Client: An arginine on a target loop stands out at this site, with a run of acidic residues just beyond it. The target is a DUF2531 domain-containing protein from Enterobacterales, and the binder is a helical minibinder of 69 residues.

Target sequence: MKKRAILTIATIGYLSYLQLFASQNLPMPSAQAEPLINPHLGTLCKAAAAISFGRNFKIMQLDKVDEQGVAWVHYLRPSDHSRWAVRCRLQGDRVIWMSDNPDSSGRWRDGPEDEKLTWQIRNDKLTMKLTYPDGSGDEQTFRLE

Starting binder: NNLSKKEKKEVMEYLEYANDDLALAKADLQDILKNYGGKLSQEMIEEIRKALRAIKAGLKSVQKAMKMV

Predicted starting complex, target first:
């Protein structure tokens, strides 16, 4: 290992150093923590929209994930190309969504009569389960990419 | 199904409109319960819940039909 390898070890050590701080509480600079945003939030929002509206996952388009941990997804309805849009946020294993259509109430769907969307990721598969308070529901599995 | 390619497109368009109309009706009834449920009689709440069950069943059937086209 040459001088550049020592710098590379310091760089690799920096990555290990960060991991060590996370696990062992070593004195490291407090990473200026941006709010932790699940790296799958965009995909979770697409899946939530797909199951909620009975649409194919592949037509969902992620517009952005903002710094507040909100994903913005839309699709174009195949029949007339109208735009249908949602926002999503996470609460534990639950996706909470809101219609982003112009004529909607814009209410977060977190009330007792609203559907519950719960997610599970195992390996490369996302399972989205939709349940209503009356026990009815649906479940779909999507491949992560 | 004994539908031509053109007829399949037309059927899918009607199913998409029905699906969206039912979803909007569901959302409206959920909004009533969320925003006004504390001011409603228990009898009215129960009738709204009955309507929600029917709409959710209708949504499931319409979405199943969309997959059959």
């Amino acid at each position: 290992m040459k001088k550049r390898a020592i710098l590379t070890i310091a760089t690799i050590g920096y990555l290990s150093y960060l991991q060590l701080f996370a696990s062992q509480n070593l004195p490291m600079p407090s990473a200026q923590a941006e709010p932790l945003i699940n790296p799958h939030l965009g995909t979770l929002c697409k899946a939530a929209a797909a199951i909620s509206f009975g649409r194919n996952f592949k037509i969902m388009q992620l517009d952005k994930v903002d710094e507040q941990g909100v994903a913005w997804v839309h699709y174009l309805r195949p029949s007339d190309h109208s735009r249908w849009a949602v926002r999503c946020r996470l609460q534990g294993d639950r996706v909470i969504w809101m219609s982003d259509n112009p004529d909607s109430s814009g209410r977060w769907r977190d009330g007792p009569e609203d559907e519950k969307l719960t997610w599970q990721i195992r390996n490369d598969k996302l399972t989205m389960k939709l349940t209503y308070p009356d026990g009815s529901g649906d479940e779909q599995t999507f491949r992560l990419e | 199904n004994n539908l031509s390619k053109k007829e399949k497109k037309e059927v899918m368009e009607y199913l998409e409109y029905a699906n969206d109309d039912l979803a909007l009706a569901k959302a409206d009834l959920q909004d009533i319960l969320k925003n006004y449920g504390g001011k409603l009689s228990q009898e009215m709440i129960e009738e709204i819940r009955k309507a929600l069950r029917a709409i959710k069943a209708g949504l499931k059937s319409v979405q199943k039909a969309m997959k059959m086209v």

Consultant: Every structure and outcome here is computed, with no experimental measurement behind it. Swaps are always in the binder, and the partners they touch belong to the target.

Client: Should Q30->A be considered a downgrade from the start?

Consultant: Yes, a predicted downgrade. Q30, on the binder's first helix, hydrogen-bonds to the target's E115 and the backbone of E113. Alanine's side chain can make neither bond, and the mutant cannot be placed reliably on the target. The start remains the working design.

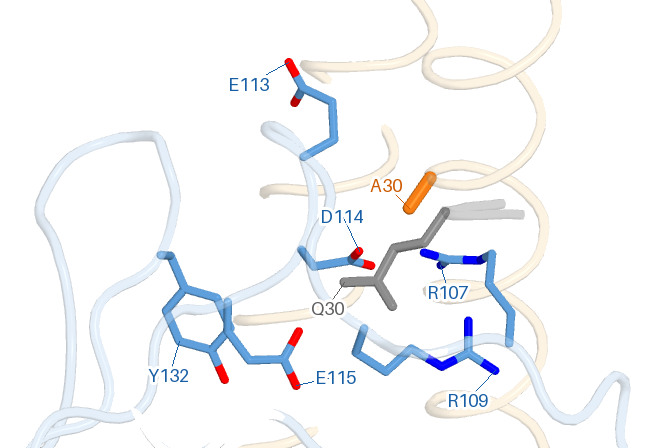
Q30->A near target E113 and E115, with the old side chain gray, the new one orange and target residues blue. Dashes in these pictures mark polar contacts in a single prediction; the text counts only contacts that most of the models share.

Client: Claim: A27->M makes a better binder. Agree or disagree?

Consultant: Agree, it is predicted to bind far better. Alanine, on the first helix, only grazes the target's R109. Methionine reaches F53, W97 and R109, and its backbone hydrogen-bonds to R109. Binder E16 also gains contact with target P78, and binder A23 with target F53. The long, flexible side chain probably fills a hydrophobic space that alanine leaves empty. This becomes the working design.

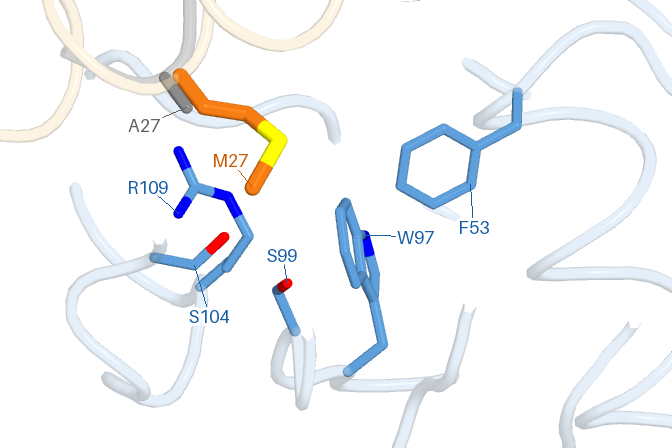
A27->M beside target F53, W97 and R109.

Client: What would you expect from E16->P?

Consultant: Expect weaker binding. E16 forms a salt bridge with the target's R55, hydrogen-bonds to S79 and rests against R77 and P78. Proline keeps only faint contact with the two arginines and may also distort the first helix. Farther off, binder K56 loses a salt bridge to target D134.

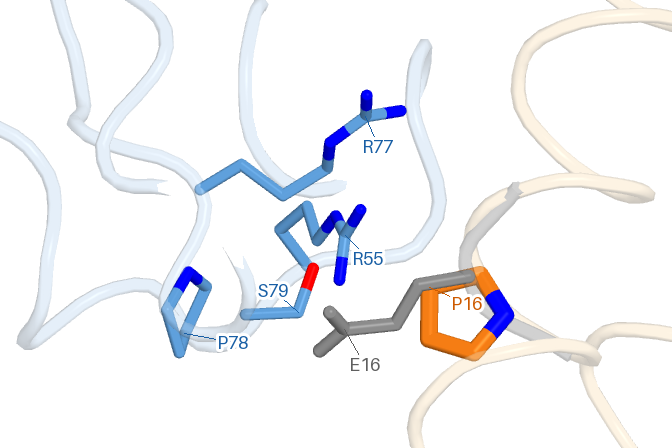
E16->P with target R55, R77, P78 and S79.

Client: Is N35->G a step down from the working design?

Consultant: No, essentially a lateral move in the predictions. N35 just brushes the target's R107, and glycine has no lasting contact, so there seems little to lose. The bridge from binder K56 to target D134 disappears here too, which suggests it matters little. N35 stays.

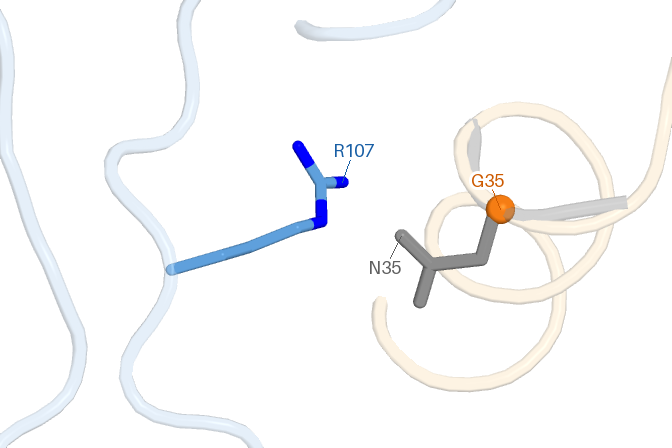
N35->G next to target R107.

Client: Suppose I claim that L24->V improves binding. Do you agree?

Consultant: I disagree; predicted binding is about equal. Both side chains lie against the target's W84, so the shorter valine apparently covers the ring well enough. The working design keeps leucine.

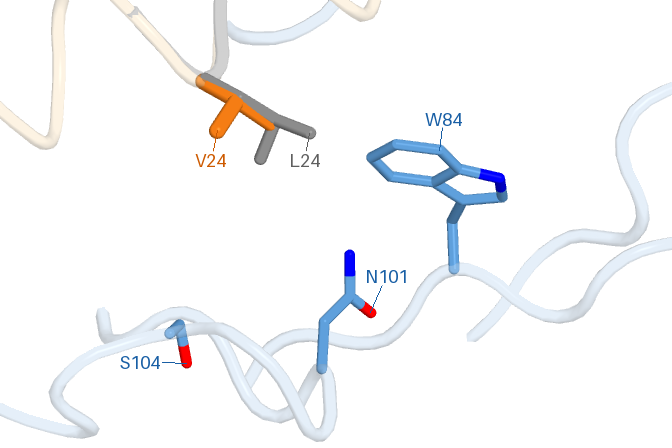
L24->V with target W84, N101 and S104.

Client: What should I expect if Q30->G is applied?

Consultant: Expect much weaker binding. In the working design, Q30 hydrogen-bonds to the target's R109 as well as E115 and the E113 backbone. Glycine removes that side chain and may loosen the helix, though the mutant's placement is too uncertain to describe contacts. Together with the alanine result, this points to a need for glutamine's polar reach.

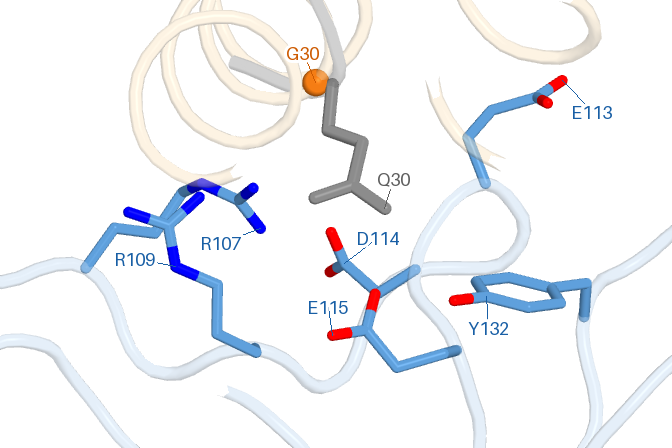
Q30->G among target R109, E113 and E115.

Client: Would M27->W count as a downgrade?

Consultant: Yes, a large predicted downgrade. Tryptophan retains methionine's contacts with the target's F53, W97 and R109, including the backbone hydrogen bond, so those alone don't explain it. Elsewhere, binder A23 and K26 lose their packing against target F53 and Y132 respectively, and binder K56 loses its salt bridge. The rigid double ring may be too bulky to let its neighbors settle.

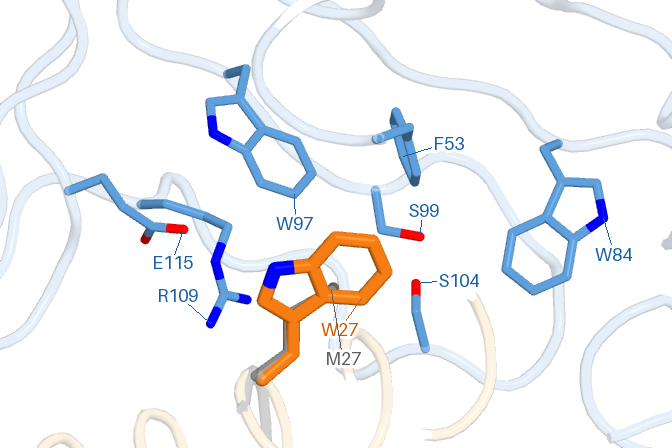
M27->W beside target F53, W97 and R109.

Client: Claim: K34->Y beats the working design. Agree or disagree?

Consultant: Agree, its modelled binding is better. Lysine, late in the first helix, leans on the target's R107. Tyrosine keeps that contact and adds G111, plausibly because a flat ring covers more of this loop. Y34 joins M27 in the working design.

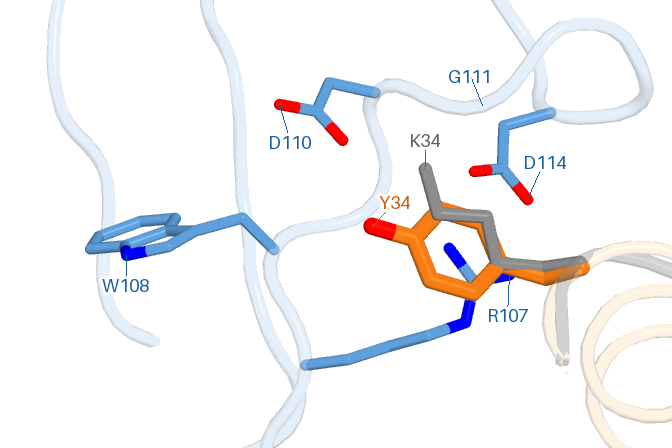
K34->Y with target R107, D110 and G111.

Client: How would you expect Y34->D to fare?

Consultant: Expect far weaker binding. Aspartate still touches the target's R107 and even forms a salt bridge with it, but it gives up G111 and sits close to the negative D114. Repulsion and lost surface likely outweigh the new bridge, so a charge has to be judged against all its neighbors.

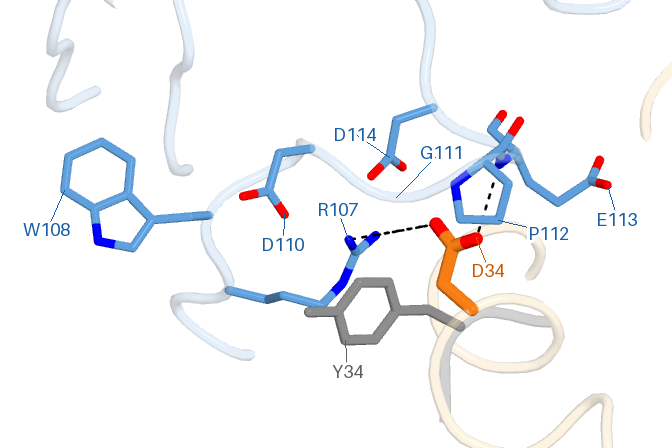
Y34->D near target R107, G111 and D114.

Client: Should M27->F + L33->D be considered a downgrade?

Consultant: Yes, the pair is predicted to bind less well. Phenylalanine still meets the target's F53, W97 and R109, but the backbone hydrogen bond goes, as does binder A23's contact with F53. At binder position 33, aspartate lies against target E113 as leucine does, now putting like charges together. Either swap could be responsible, or both.

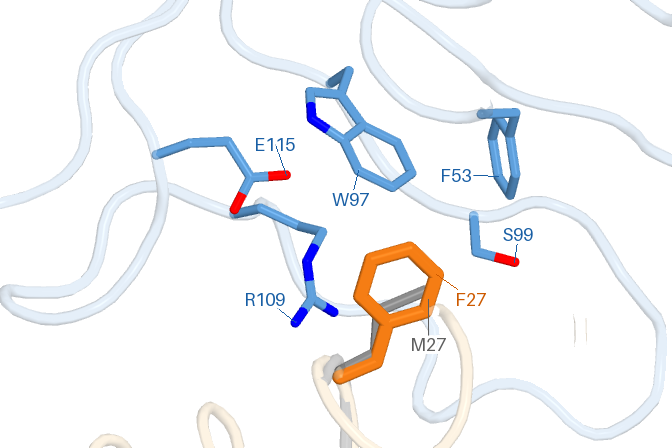
M27->F with target F53, W97 and R109.

Client: Would you agree that D31->Y + R53->Y gives a better binder?

Consultant: No, it is predicted to bind far worse. D31 forms salt bridges with the target's R107 and R109 and hydrogen-bonds to S105, whereas tyrosine merely rests on S105. Binder M27 also loses its backbone bond to R109. On the binder's second helix, Y53 makes fuller contact with target D134 than R53 does. The lost aspartate network is the likelier cause, but the pair doesn't isolate it.

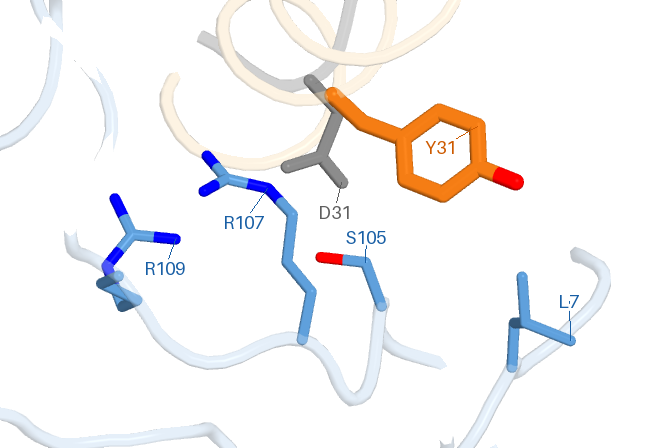
D31->Y beside target S105, R107 and R109.

Client: What would you expect with D31->P alone?

Consultant: Expect much weaker binding, with no dependable arrangement of the complex. Proline cannot replace aspartate's bonds to the target's S105, R107 and R109. It also lacks the backbone hydrogen that a helix relies on, so both lost charge and disturbed shape may contribute.

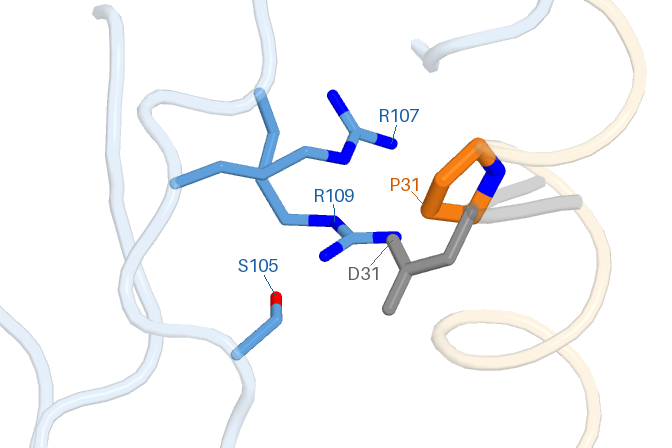
D31->P laid onto the earlier design's pose, with target S105, R107 and R109.

Client: Is N19->H a downgrade from the working design?

Consultant: Yes, a downgrade as computed. Both residues hydrogen-bond from the first helix to the backbone of the target's F53, and histidine adds packing there, so the local contacts don't explain the drop. Binder E16 does lose its salt bridge to target R55, which may mean the larger ring disturbs the nearby fit.

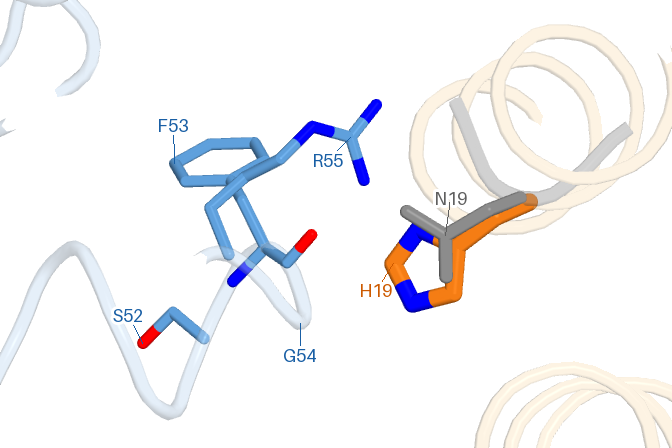
N19->H with target S52, F53, G54 and R55.

Client: Claim: the Y17->D mutant binds better. Agree or disagree?

Consultant: Disagree; it is predicted to be about equal. Tyrosine lies along the target's R77, while aspartate forms a salt bridge with it. Arginine offers both a flat surface and a charge, and one interaction seems to stand in for the other. Y17 stays.

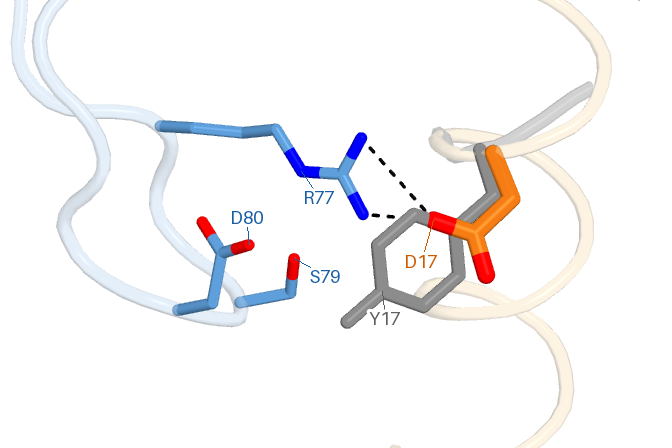
Y17->D near target R77, S79 and D80.

Client: What would K56->L do against this target?

Consultant: Expect roughly unchanged binding. From the second helix, lysine and leucine both press against the target's Y132. That contact probably uses lysine's hydrocarbon stem, which leucine can mimic. The swap is not carried forward.

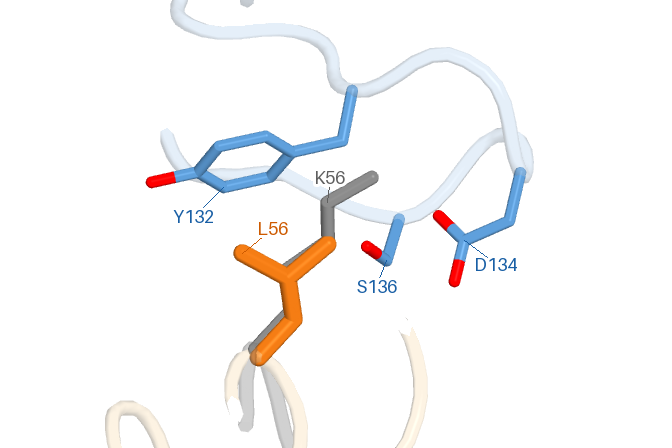
K56->L with target Y132, D134 and S136.

Client: Should I regard A23->I + K56->Y as a downgrade?

Consultant: No, a predicted upgrade. Isoleucine keeps alanine's contact with the target's F53 using a larger hydrophobic group, while binder M27 no longer rests on that ring. Tyrosine extends position 56 from target Y132 to P133 and D134. Broader packing may explain the gain, but neither swap can take the credit alone. Both enter the working design.

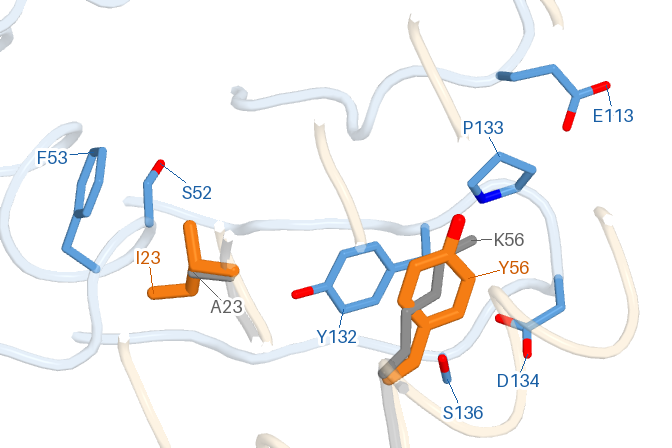
A23->I + K56->Y with target F53, Y132, P133 and D134.

Client: Say I claim L24->M is an improvement. Agree or disagree?

Consultant: Disagree; modelled binding is about the same. Leucine sits against the target's W84 and methionine only skims it. As with valine, the exact fit here seems to matter little, and L24 remains.

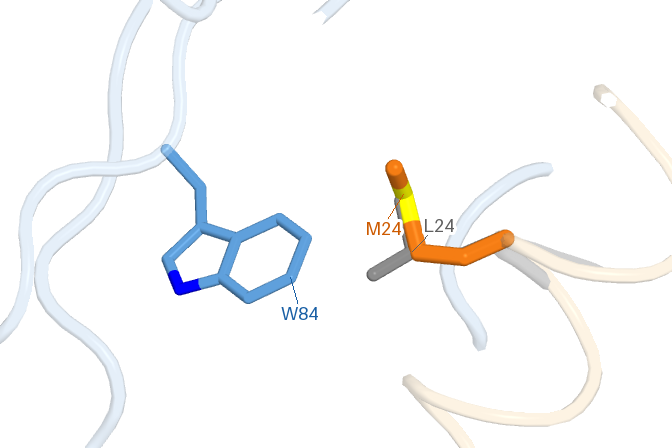
L24->M beside target W84.

Client: What would you expect from E13->K + Y17->F?

Consultant: Expect little change in binding. Position 13 touches the target's S79 with either charge, and phenylalanine lies against R77 as tyrosine does. Neither the acid nor the hydroxyl looks essential, although opposing effects could cancel. Neither swap is kept.

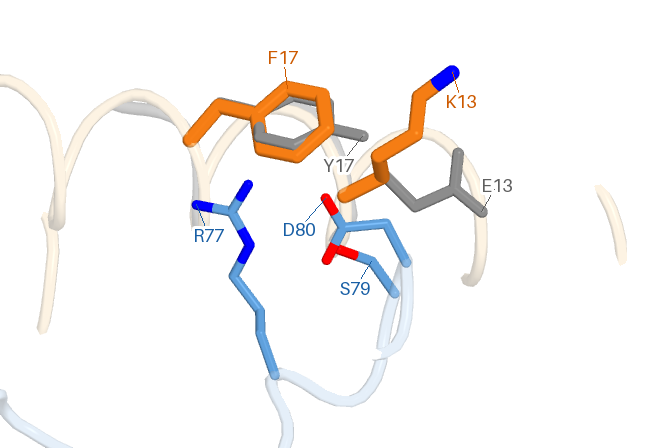
E13->K + Y17->F with target R77, S79 and D80.

Client: Does M27->L amount to a downgrade?

Consultant: No, it is predicted to be a lateral move. Leucine preserves the contacts with the target's W97 and R109, along with the backbone hydrogen bond. A medium-sized aliphatic side chain appears to be enough. The working design keeps methionine.

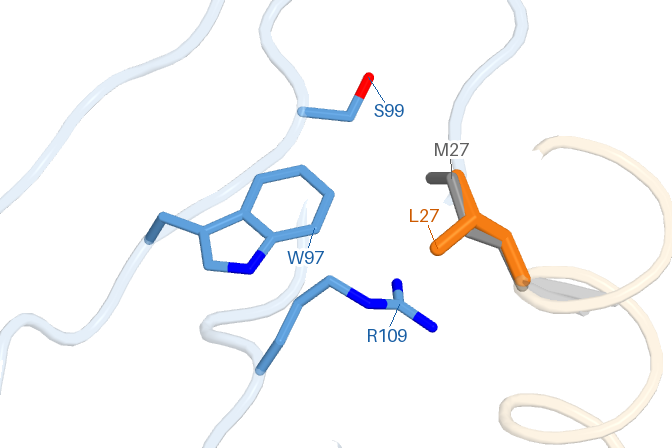
M27->L near target W97, S99 and R109.

Client: Which design ranks highest overall?

Consultant: The one carrying A23->I + A27->M + K34->Y + K56->Y. It is predicted to bind far better than the start, and its interface is modelled with confidence.

Final binder: NNLSKKEKKEVMEYLEYANDDLILAKMDLQDILYNYGGKLSQEMIEEIRKALRAIYAGLKSVQKAMKMV

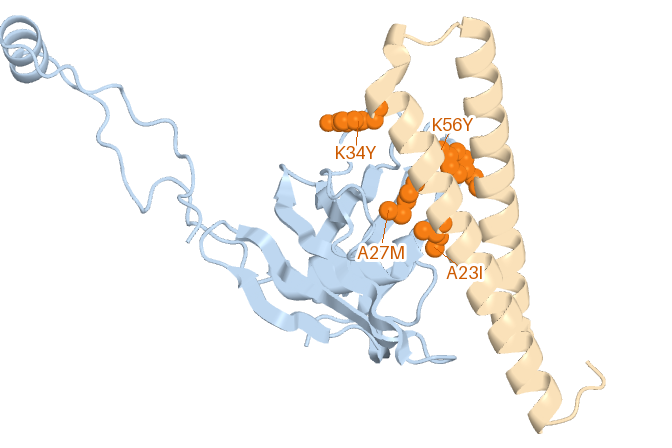
The whole final complex, with the target pale blue, the binder pale orange and the side chains that differ from the start as orange spheres.

Client: So what does this target want from a binder?

Consultant: The predictions favor a first helix that surrounds the target's R109 with complementary chemistry. That means methionine or leucine at binder position 27 against target W97, glutamine at 30 bonding to R109, E113 and E115, and aspartate at 31 pairing with R107 and R109. Earlier on that helix, they favor glutamate at 16 for target R55 and S79, and asparagine over histidine at 19.

They also favor tyrosine at 34 over the target's R107 and G111 and, taken as a pair, isoleucine at 23 with tyrosine at 56. Binder positions 13, 17, 24 and 35 tolerate the swaps tried. The predictions argue against a bulky ring at 27, especially tryptophan, against alanine or glycine at 30, and against proline at 16 or 31. They also disfavor aspartate beside the target's acidic E113 and D114, clearly at binder position 34 and possibly at 33.